Designing a nanobody against a nitrite and sulphite reductase 4Fe-4S region

The target is the 4Fe-4S region of a nitrite and sulphite reductase from Bacillota.

Target sequence: MFKHLSPTPKTFIGYTISCTGKEFCNLAIVETKKKAKQVIEYLDSKIKLDTPIRIHFTGCPNSCGQKHIADISLQGALIKTDTSCDEAFTIWLGGTLNNTGKFAENLNLRVKSDSVHLVIEKIVLFFKNNKLENEVFNEFVSRIGIDEIKKNI

Starting nanobody: QVQLVESGGGLVQPGGSLRLSCAASGFTDKLLSMGWYRQAPGKQRELVARFREYIEPEYADSVKGRFTISGDNAKNTVYLQMNSLKPEDTAVYYCNADFTDPRRPPGGDTYWGQGTQVTVSS

Structure prediction before any mutation:
């Protein structure tokens, strides 16, 4: 029975962050639970890494402290197009879970929700192809810099 | 070899409009983004606007609401519609293109056009 399982360690670890209370729920403007599953499954199917990447999904544009501690944080936003107002995310990179004091940095980009997996893939591949031996994602962001990462997506 | 061909610059009165275009050719990799930078005499080159597929366009604060960047992916062309032009917008405008396949190492190829002069003068 165990031969039919593929116990590959998860590389991409997704968390959906929910605000408590009705006020925070009313501010959520982007669906995140199904989106998180879709993004993580997409990345797992495309990319193998020797280090894990934590990805947090928050459905509203208000700043919550949780976005600052993830490798990649997606914060709900909207994009006004010529004909519509589309669900989107802003992207924050290079946070850490431990108490080193490193917070995620804002890319200052808004990405359509239905395409965000493609942009995250670009970021992760850039990391994979350019990381130093044993370098983790937040160290890479600090070393390379947000502007250089932005140039390559 | 990658080529960026700019057009649309010129002399215009304050309050006027110009439309710049830039077409990219000679590439086999995926065009990631195109943008416009400008350089006034004695100043550093600065970003004016940048277009990326799937991503909201970026603008310098000084041009927001007046300039609009758009792209035609089928023609590998980017346009900059410049409205309500001011003397401060006088500069050489450079097209820029970034080519990256997410599966390639960095050394990411950034290419520049030769520039087109925009002069806003009474």
């Amino acid at each position: 029975m165990f031969k039919h399982l593929s116990p590959t360690p998860k590389t991409f670890i997704g968390y959906t962050i929910s605000c408590t209370g009705k006020e925070f729920c009313n501010l959520a403007i982007v669906e995140t639970k199904k989106k998180a599953k879709q993004v993580i499954e997409y990345l797992d199917s495309k990319i193998k890494l020797d280090t894990p990447i934590r990805i947090h999904f928050t459905g509203c544009p208000n700043s919550c402290g949780q976005k600052h501690i993830a490798d990649i944080s997606l914060q709900g936003a909207l994009i006004k197009t010529d004909t519509s107002c589309d669900e989107a995310f802003t992207i924050w990179l290079g946070g850490t879970l431990n108490n080193t004091g490193k917070f995620a940095e804002n890319l200052n980009l808004r990405v359509k929700s239905d395409s965000v997996h493609l942009v995250i893939e670009k970021i992760v591949l850039f990391f994979k192809n350019n990381k130093l031996e044993n370098e983790v994602f937040n160290e890479f962001v600090s070393r390379i810099g947000i502007d250089e990462i932005k140039k390559n997506i | 070899q990658v080529q960026l061909v700019e057009s649309g610059g010129g002399l215009v009165q304050p309050g006027g409009s110009l439309r710049l275009s830039c077409a990219a050719s000679g590439f086999t990799d995926k065009l990631l983004s195109m943008g416009w930078y400008r350089q006034a005499p004695g100043k550093q080159r600065e970003l004016v606007a940048r277009f990326r597929e799937y991503i909201e366009p970026e603008y310098a604060d000084s041009v927001k609401g007046r300039f609009t960047i758009s792209g035609d992916n089928a023609k590998n062309t980017v346009y900059l519609q410049m409205n309500s032009l001011k003397p401060e917008d006088t500069a050489v405008y450079y097209c820029n293109a970034d080519f990256t396949d997410p599966r390639r190492p960095p050394g990411g190829d950034t290419y520049w056009g030769q520039g087109t002069q925009v002069t806003v003068s009474s």

The site on the target includes an extended stretch from Leu109 to Lys112, a helical surface from Leu118 to Asn130, and the chain's end, Lys150 to Ile153. Numbering is sequential along each chain and follows no antibody scheme. All structures and outcomes here come from a structure prediction model, so real binding may differ.

Each round makes replacements in the nanobody's parent sequence, meaning the best design so far. CDR1, CDR2 and CDR3 are its three binding loops.

1. What does the charge reversal p.Glu56Lys do in CDR2? Result: The modelled interface deteriorates sharply. Binder Glu56 rests against target Ile79 and holds target Arg110 through a salt bridge and a backbone hydrogen bond. With lysine, the nanobody cannot be placed reliably, plausibly because repulsion replaces attraction.

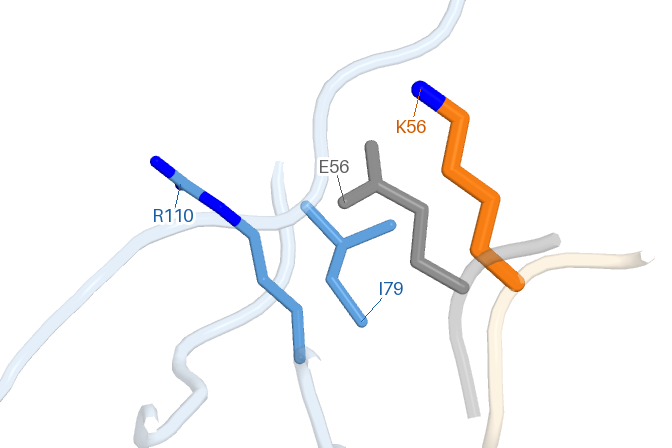
Binder p.Glu56Lys is shown near target Ile79 and Arg110, with the old side chain gray, the new one orange and target residues blue. These views use one predicted model apiece and draw its polar contacts as dashes; only those that persist from model to model count as bonds in the text.

2. How does CDR2 respond to two tryptophans, p.Arg52Trp/p.Tyr54Trp? Result: The modelled interface deteriorates greatly. In the parent sequence, Arg52 hydrogen-bonds to the backbone of target Lys150, while Tyr54 pairs backbones with target Lys112 and lies against Ser115 and Leu118. No dependable arrangement remains, and either large ring could be crowding the site.

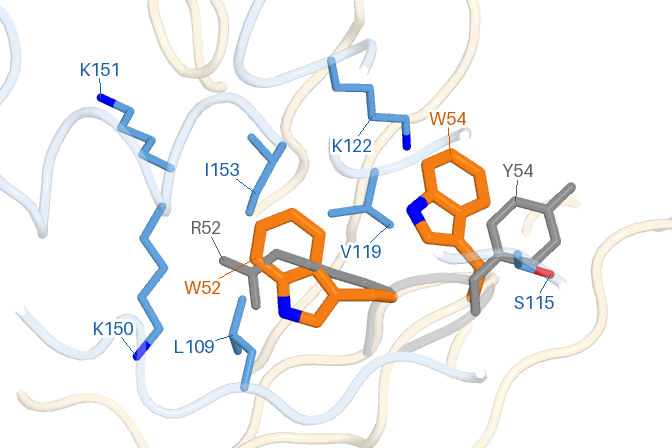
Binder p.Arg52Trp/p.Tyr54Trp is overlaid on the parent's pose near target Ser115, Val119 and Lys150.

3. What follows from p.Ile55Leu/p.Pro106Leu? Result: There is a severe deterioration of the modelled interface. Binder Ile55 nestles among target Leu109, Val111 and Val119, and CDR3's Pro106 meets target Phe126 and Asn130. The variant's placement is uncertain; altered branching or a looser loop could be responsible.

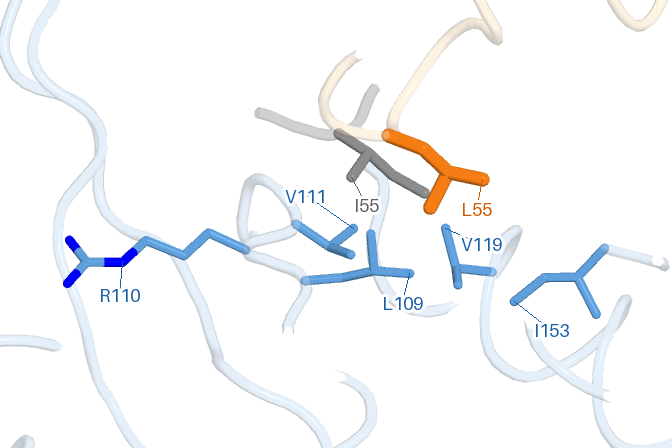
Binder p.Ile55Leu appears beside target Leu109, Val111 and Val119.

4. How does p.Leu32Glu/p.Pro102Ala fare? Result: The modelled interface deteriorates markedly. CDR1's Leu32 leans on target Asn152, while CDR3's Pro102 touches target Lys122 and Leu125 and bonds through its backbone to Asn129. The variant finds no convincing fit, perhaps from losing nonpolar surface at either position.

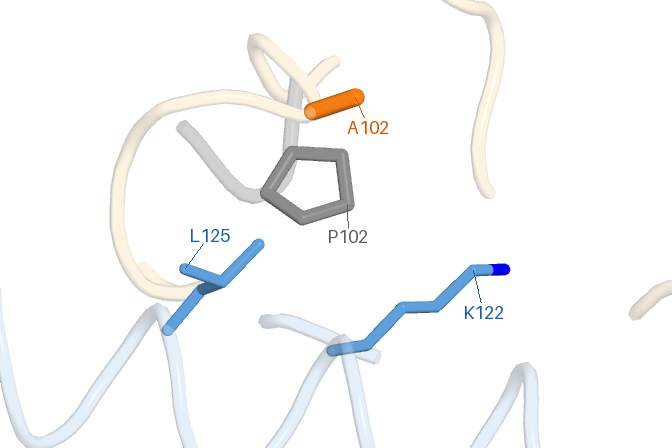
Binder p.Pro102Ala is overlaid on the parent's pose near target Lys122 and Leu125.

5. What happens with p.Arg103Ser/p.Thr110Tyr in CDR3? Result: The modelled interface holds about level, and the parent sequence stays. Binder Arg103's backbone hydrogen bond to target Asn129 dwindles to a faint contact. However, Tyr110 settles against target Lys151, which threonine only grazed, and binder Pro106 reaches target Glu148. Gains and losses may cancel.

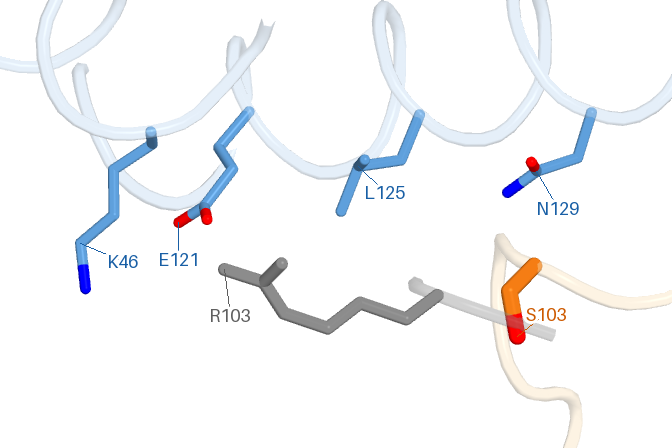
Binder p.Arg103Ser is drawn with target Glu121, Leu125 and Asn129.

6. Does the aromatic pair p.Arg52Tyr/p.Tyr54Phe suit CDR2? Result: The modelled interface deteriorates steeply. The variant has no trustworthy placement. Phenylalanine keeps the ring that meets target Ser115 and Leu118, so losing arginine's bond to target Lys150 seems the likelier cause, though this round cannot separate them.

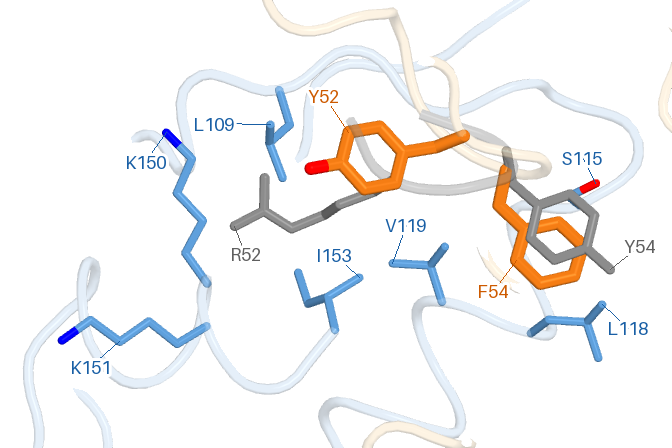
Binder p.Arg52Tyr/p.Tyr54Phe appears with target Ser115, Leu118 and Lys150.

7. What does p.Thr110Ile do? Result: A large deterioration of the modelled interface follows. Binder Thr110 only brushes target Lys151, yet isoleucine leaves the complex poorly defined. Tyrosine is tolerated here in round 5, and the contacts do not explain the difference.

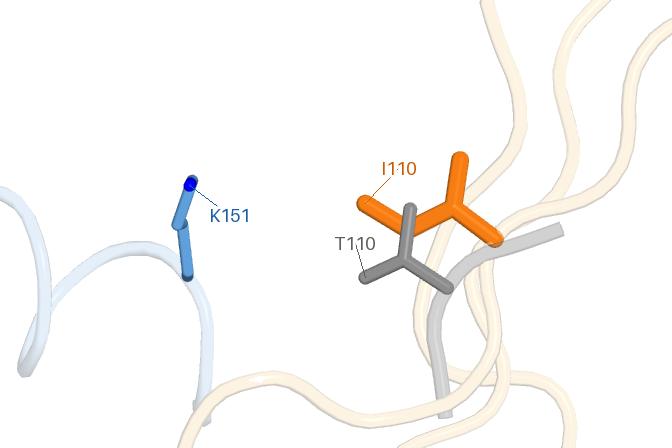
Binder p.Thr110Ile is shown beside target Lys151.

8. How does CDR1 take p.Leu32Asp? Result: The modelled interface deteriorates severely. A short, charged side chain replaces the leucine lying against target Asn152, and no reliable fit emerges. Together with round 4, this suggests that an acid is costly to bury here.

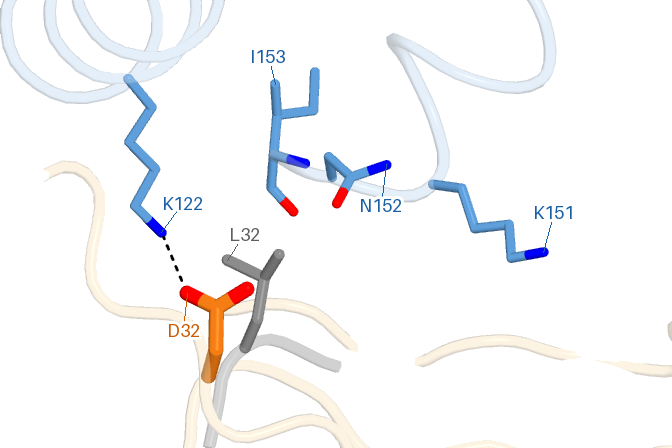
Binder p.Leu32Asp is drawn near target Lys151, Asn152 and Ile153.

9. What about p.Arg52Phe alone? Result: Here the modelled interface deteriorates greatly. Phenylalanine cannot donate arginine's hydrogen bond to the backbone of target Lys150, and the nanobody's position becomes uncertain. An aromatic residue at 52 might therefore suffice to explain rounds 2 and 6.

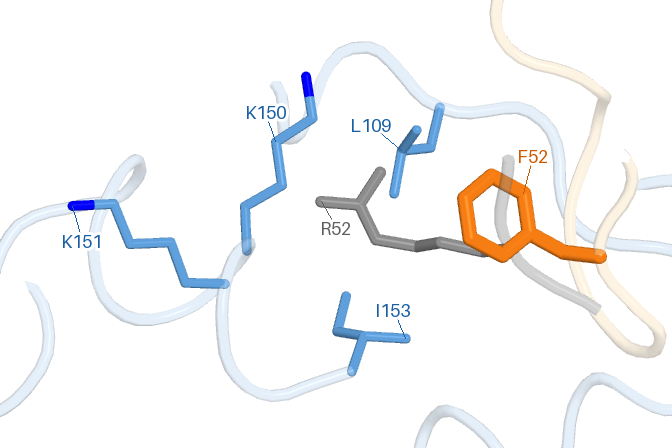
Binder p.Arg52Phe appears near target Leu109, Lys150 and Ile153.

10. Does p.Asp29Phe in CDR1 make a difference? Result: The modelled interface improves, and this variant becomes the parent sequence. Neither residue keeps a steady contact with the target. Elsewhere, binder Tyr54 gains contact with target Val119, while binder Pro102 leaves target Lys122. The benefit may be indirect, perhaps through loop shape.

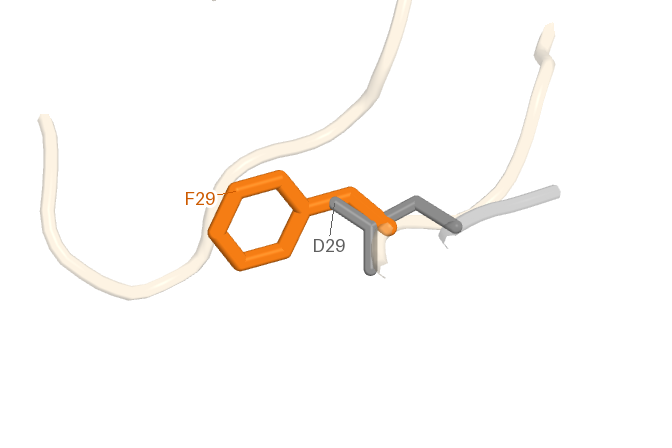
Binder p.Asp29Phe is shown with no target residue close enough to draw.

11. What does one added methyl group, p.Gly108Ala, do in CDR3? Result: It improves the modelled interface and is carried forward. Glycine merely skims target Asn152, whereas Ala108 hydrogen-bonds to it through the backbone and presses against target Lys151. Binder Gly107 loses a backbone hydrogen bond to target Glu148, but the new contacts, and possibly a stiffer loop, seem to outweigh that.

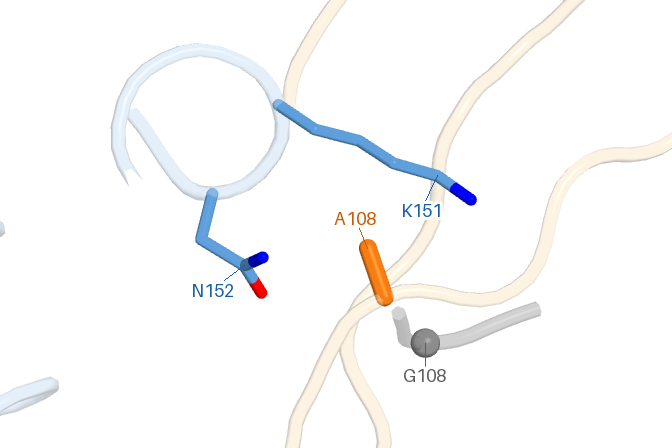
Binder p.Gly108Ala is drawn with target Lys151 and Asn152.

12. What if two CDR3 acids become tyrosines, p.Asp98Tyr/p.Asp109Tyr? Result: The modelled interface improves, and both join the parent sequence. Binder position 98 touches target Lys151 before and after, while 109 makes no lasting contact. Binder Pro106 gains contact with target Asn129, and binder Thr110 loses a hydrogen bond to Lys151. A ring may cover lysine's hydrocarbon stem better, but neither replacement is tested alone.

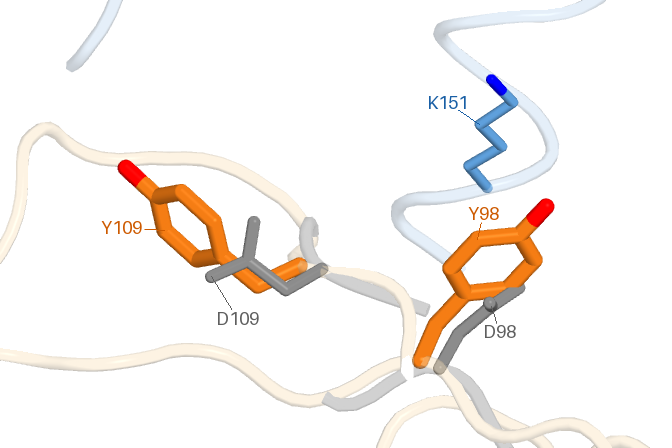
Binder p.Asp98Tyr/p.Asp109Tyr appears with target Lys151.

13. How does p.Lys30Tyr/p.Tyr98Glu compare? Result: The modelled interface deteriorates sharply. CDR1 position 30 has no steady target contact either way. Binder Glu98 still meets target Lys151, but binder Pro106 loses target Asn129. An opposite charge apparently guarantees no benefit beside this lysine, although Tyr30 could also be responsible.

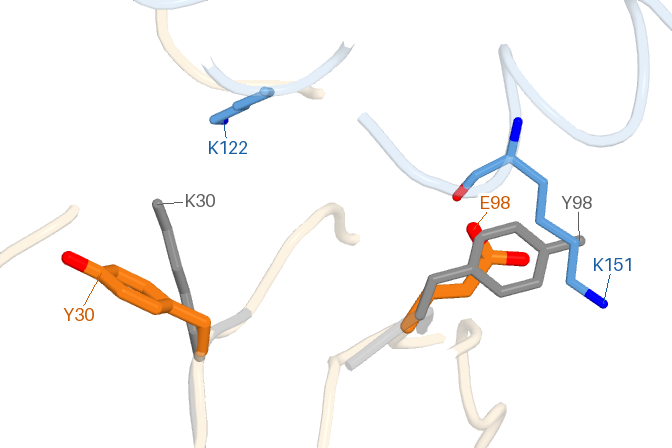
Binder p.Lys30Tyr/p.Tyr98Glu is shown with target Lys122 and Lys151.

14. What comes of the shorter, polar p.Arg52Asn? Result: The modelled interface is about as good as before, so the parent sequence stands. Arginine bonds to target Lys150 and by now also touches Ile153; asparagine instead hydrogen-bonds to Ile153's backbone. Among other shifts, binder Glu53 gains a backbone bond to target Lys112, and binder Ile55 loses target Val119. Hydrogen bonding may matter more than charge here.

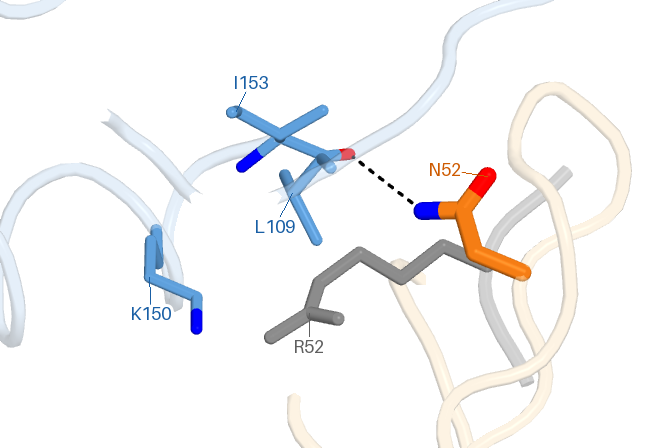
Binder p.Arg52Asn is drawn near target Leu109, Lys150 and Ile153.

15. And the nonpolar p.Arg52Leu? Result: The modelled interface deteriorates drastically. Leucine could in principle match arginine's contact with target Ile153, but not its hydrogen bond to Lys150, and no credible placement appears. A need to bond with the target's backbone fits every variant at 52, assuming tyrosine and tryptophan are poorly shaped for it.

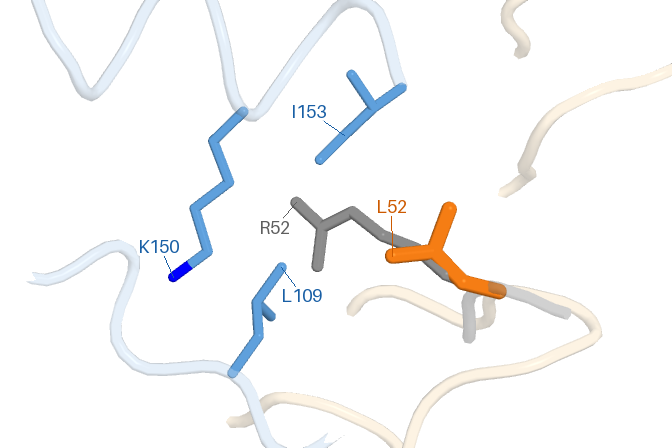
Binder p.Arg52Leu appears near target Leu109, Lys150 and Ile153.

16. Where does p.Tyr54Phe/p.Ala108Val lead? Result: The modelled interface deteriorates. Binder Phe54 keeps tyrosine's contacts with target Lys112, Ser115 and Leu118. Binder Val108 touches target Lys151 and Asn152 but lacks alanine's backbone hydrogen bond, and binder Pro106 leaves target Asn129. Valine's bulk is the likelier cause, though unproven.

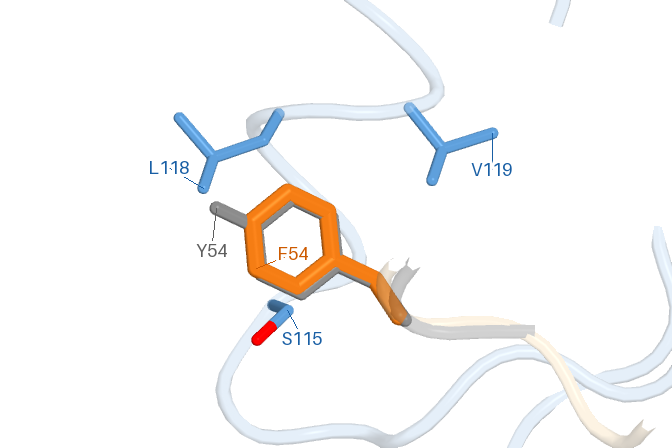
Binder p.Tyr54Phe is shown with target Ser115, Leu118 and Val119.

17. What is the effect of p.Tyr54Pro? Result: It makes the modelled interface deteriorate heavily. Proline touches target Ser115 and Val119 but loses Leu118 and the backbone pairing with Lys112. Binder Glu53 gains a backbone bond to target Lys122, apparently too little compensation. Proline constrains the backbone and has no amide hydrogen, either of which could break the pairing.

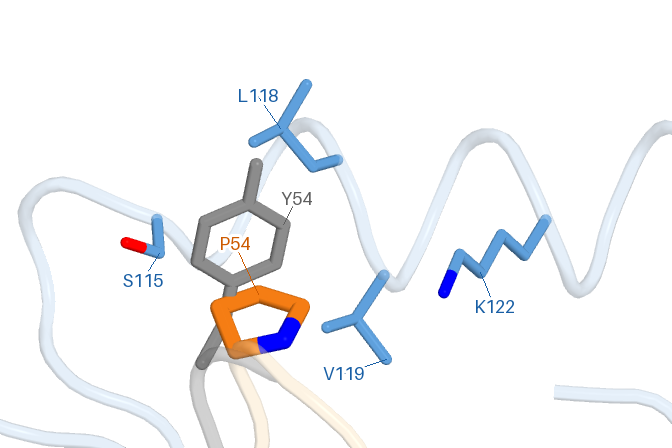
Binder p.Tyr54Pro is drawn with target Ser115, Leu118, Val119 and Lys122.

18. How does p.Tyr54Asn behave? Result: The modelled interface is essentially unchanged in quality, and the parent sequence stays. Asparagine gives up target Leu118 but preserves the backbone pairing with Lys112 and adds a hydrogen bond to Ser115. Set beside proline, this suggests that the pairing matters more than the ring.

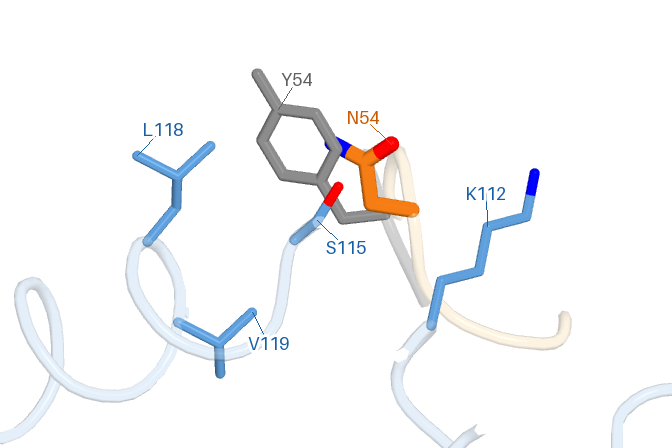
Binder p.Tyr54Asn appears with target Lys112, Ser115, Leu118 and Val119.

The best design overall comes from round 12 and carries p.Asp29Phe/p.Asp98Tyr/p.Gly108Ala/p.Asp109Tyr. Its modelled interface improves greatly on the start, although the prediction is only moderately confident.

Final sequence: QVQLVESGGGLVQPGGSLRLSCAASGFTFKLLSMGWYRQAPGKQRELVARFREYIEPEYADSVKGRFTISGDNAKNTVYLQMNSLKPEDTAVYYCNAYFTDPRRPPGAYTYWGQGTQVTVSS

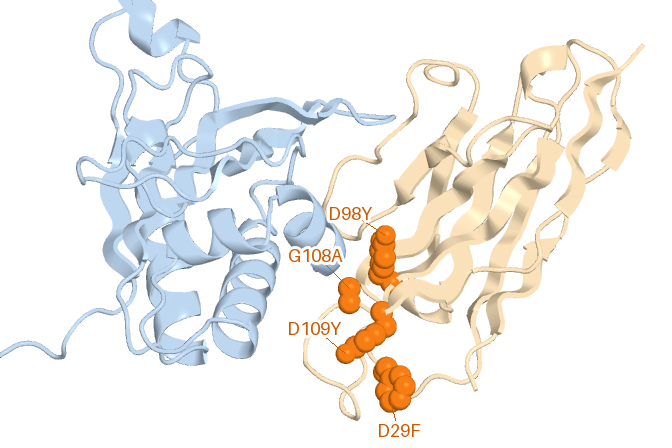
The final complex shows the target in pale blue, the binder in pale orange and side chains that differ from the start as orange spheres.

The predictions favor a binder whose CDR2 pairs backbones with target Lys112 and Arg110 through positions 54 and 56. Tyrosine or asparagine serves at 54. Glutamate is preferred to lysine at 56, even though its salt bridge is absent from the final model. Binder Ile55 covers the hydrophobic patch of target Leu109, Val111, Val119 and Ile153, and binder Glu58, never varied, forms a salt bridge with target Lys150.

At the target's chain end, the predictions favor arginine or asparagine at binder position 52 as a hydrogen-bond donor, leucine at 32 against target Asn152, and a small alanine at 108. Tyrosine at 98 lies against target Lys151, though its benefit is seen only together with Tyr109, and binder Phe29 seems to help indirectly. The models argue against aromatic residues or leucine at 52, proline at 54, lysine at 56, acids at 32, isoleucine at 110 and, less certainly, glutamate at 98 and valine at 108.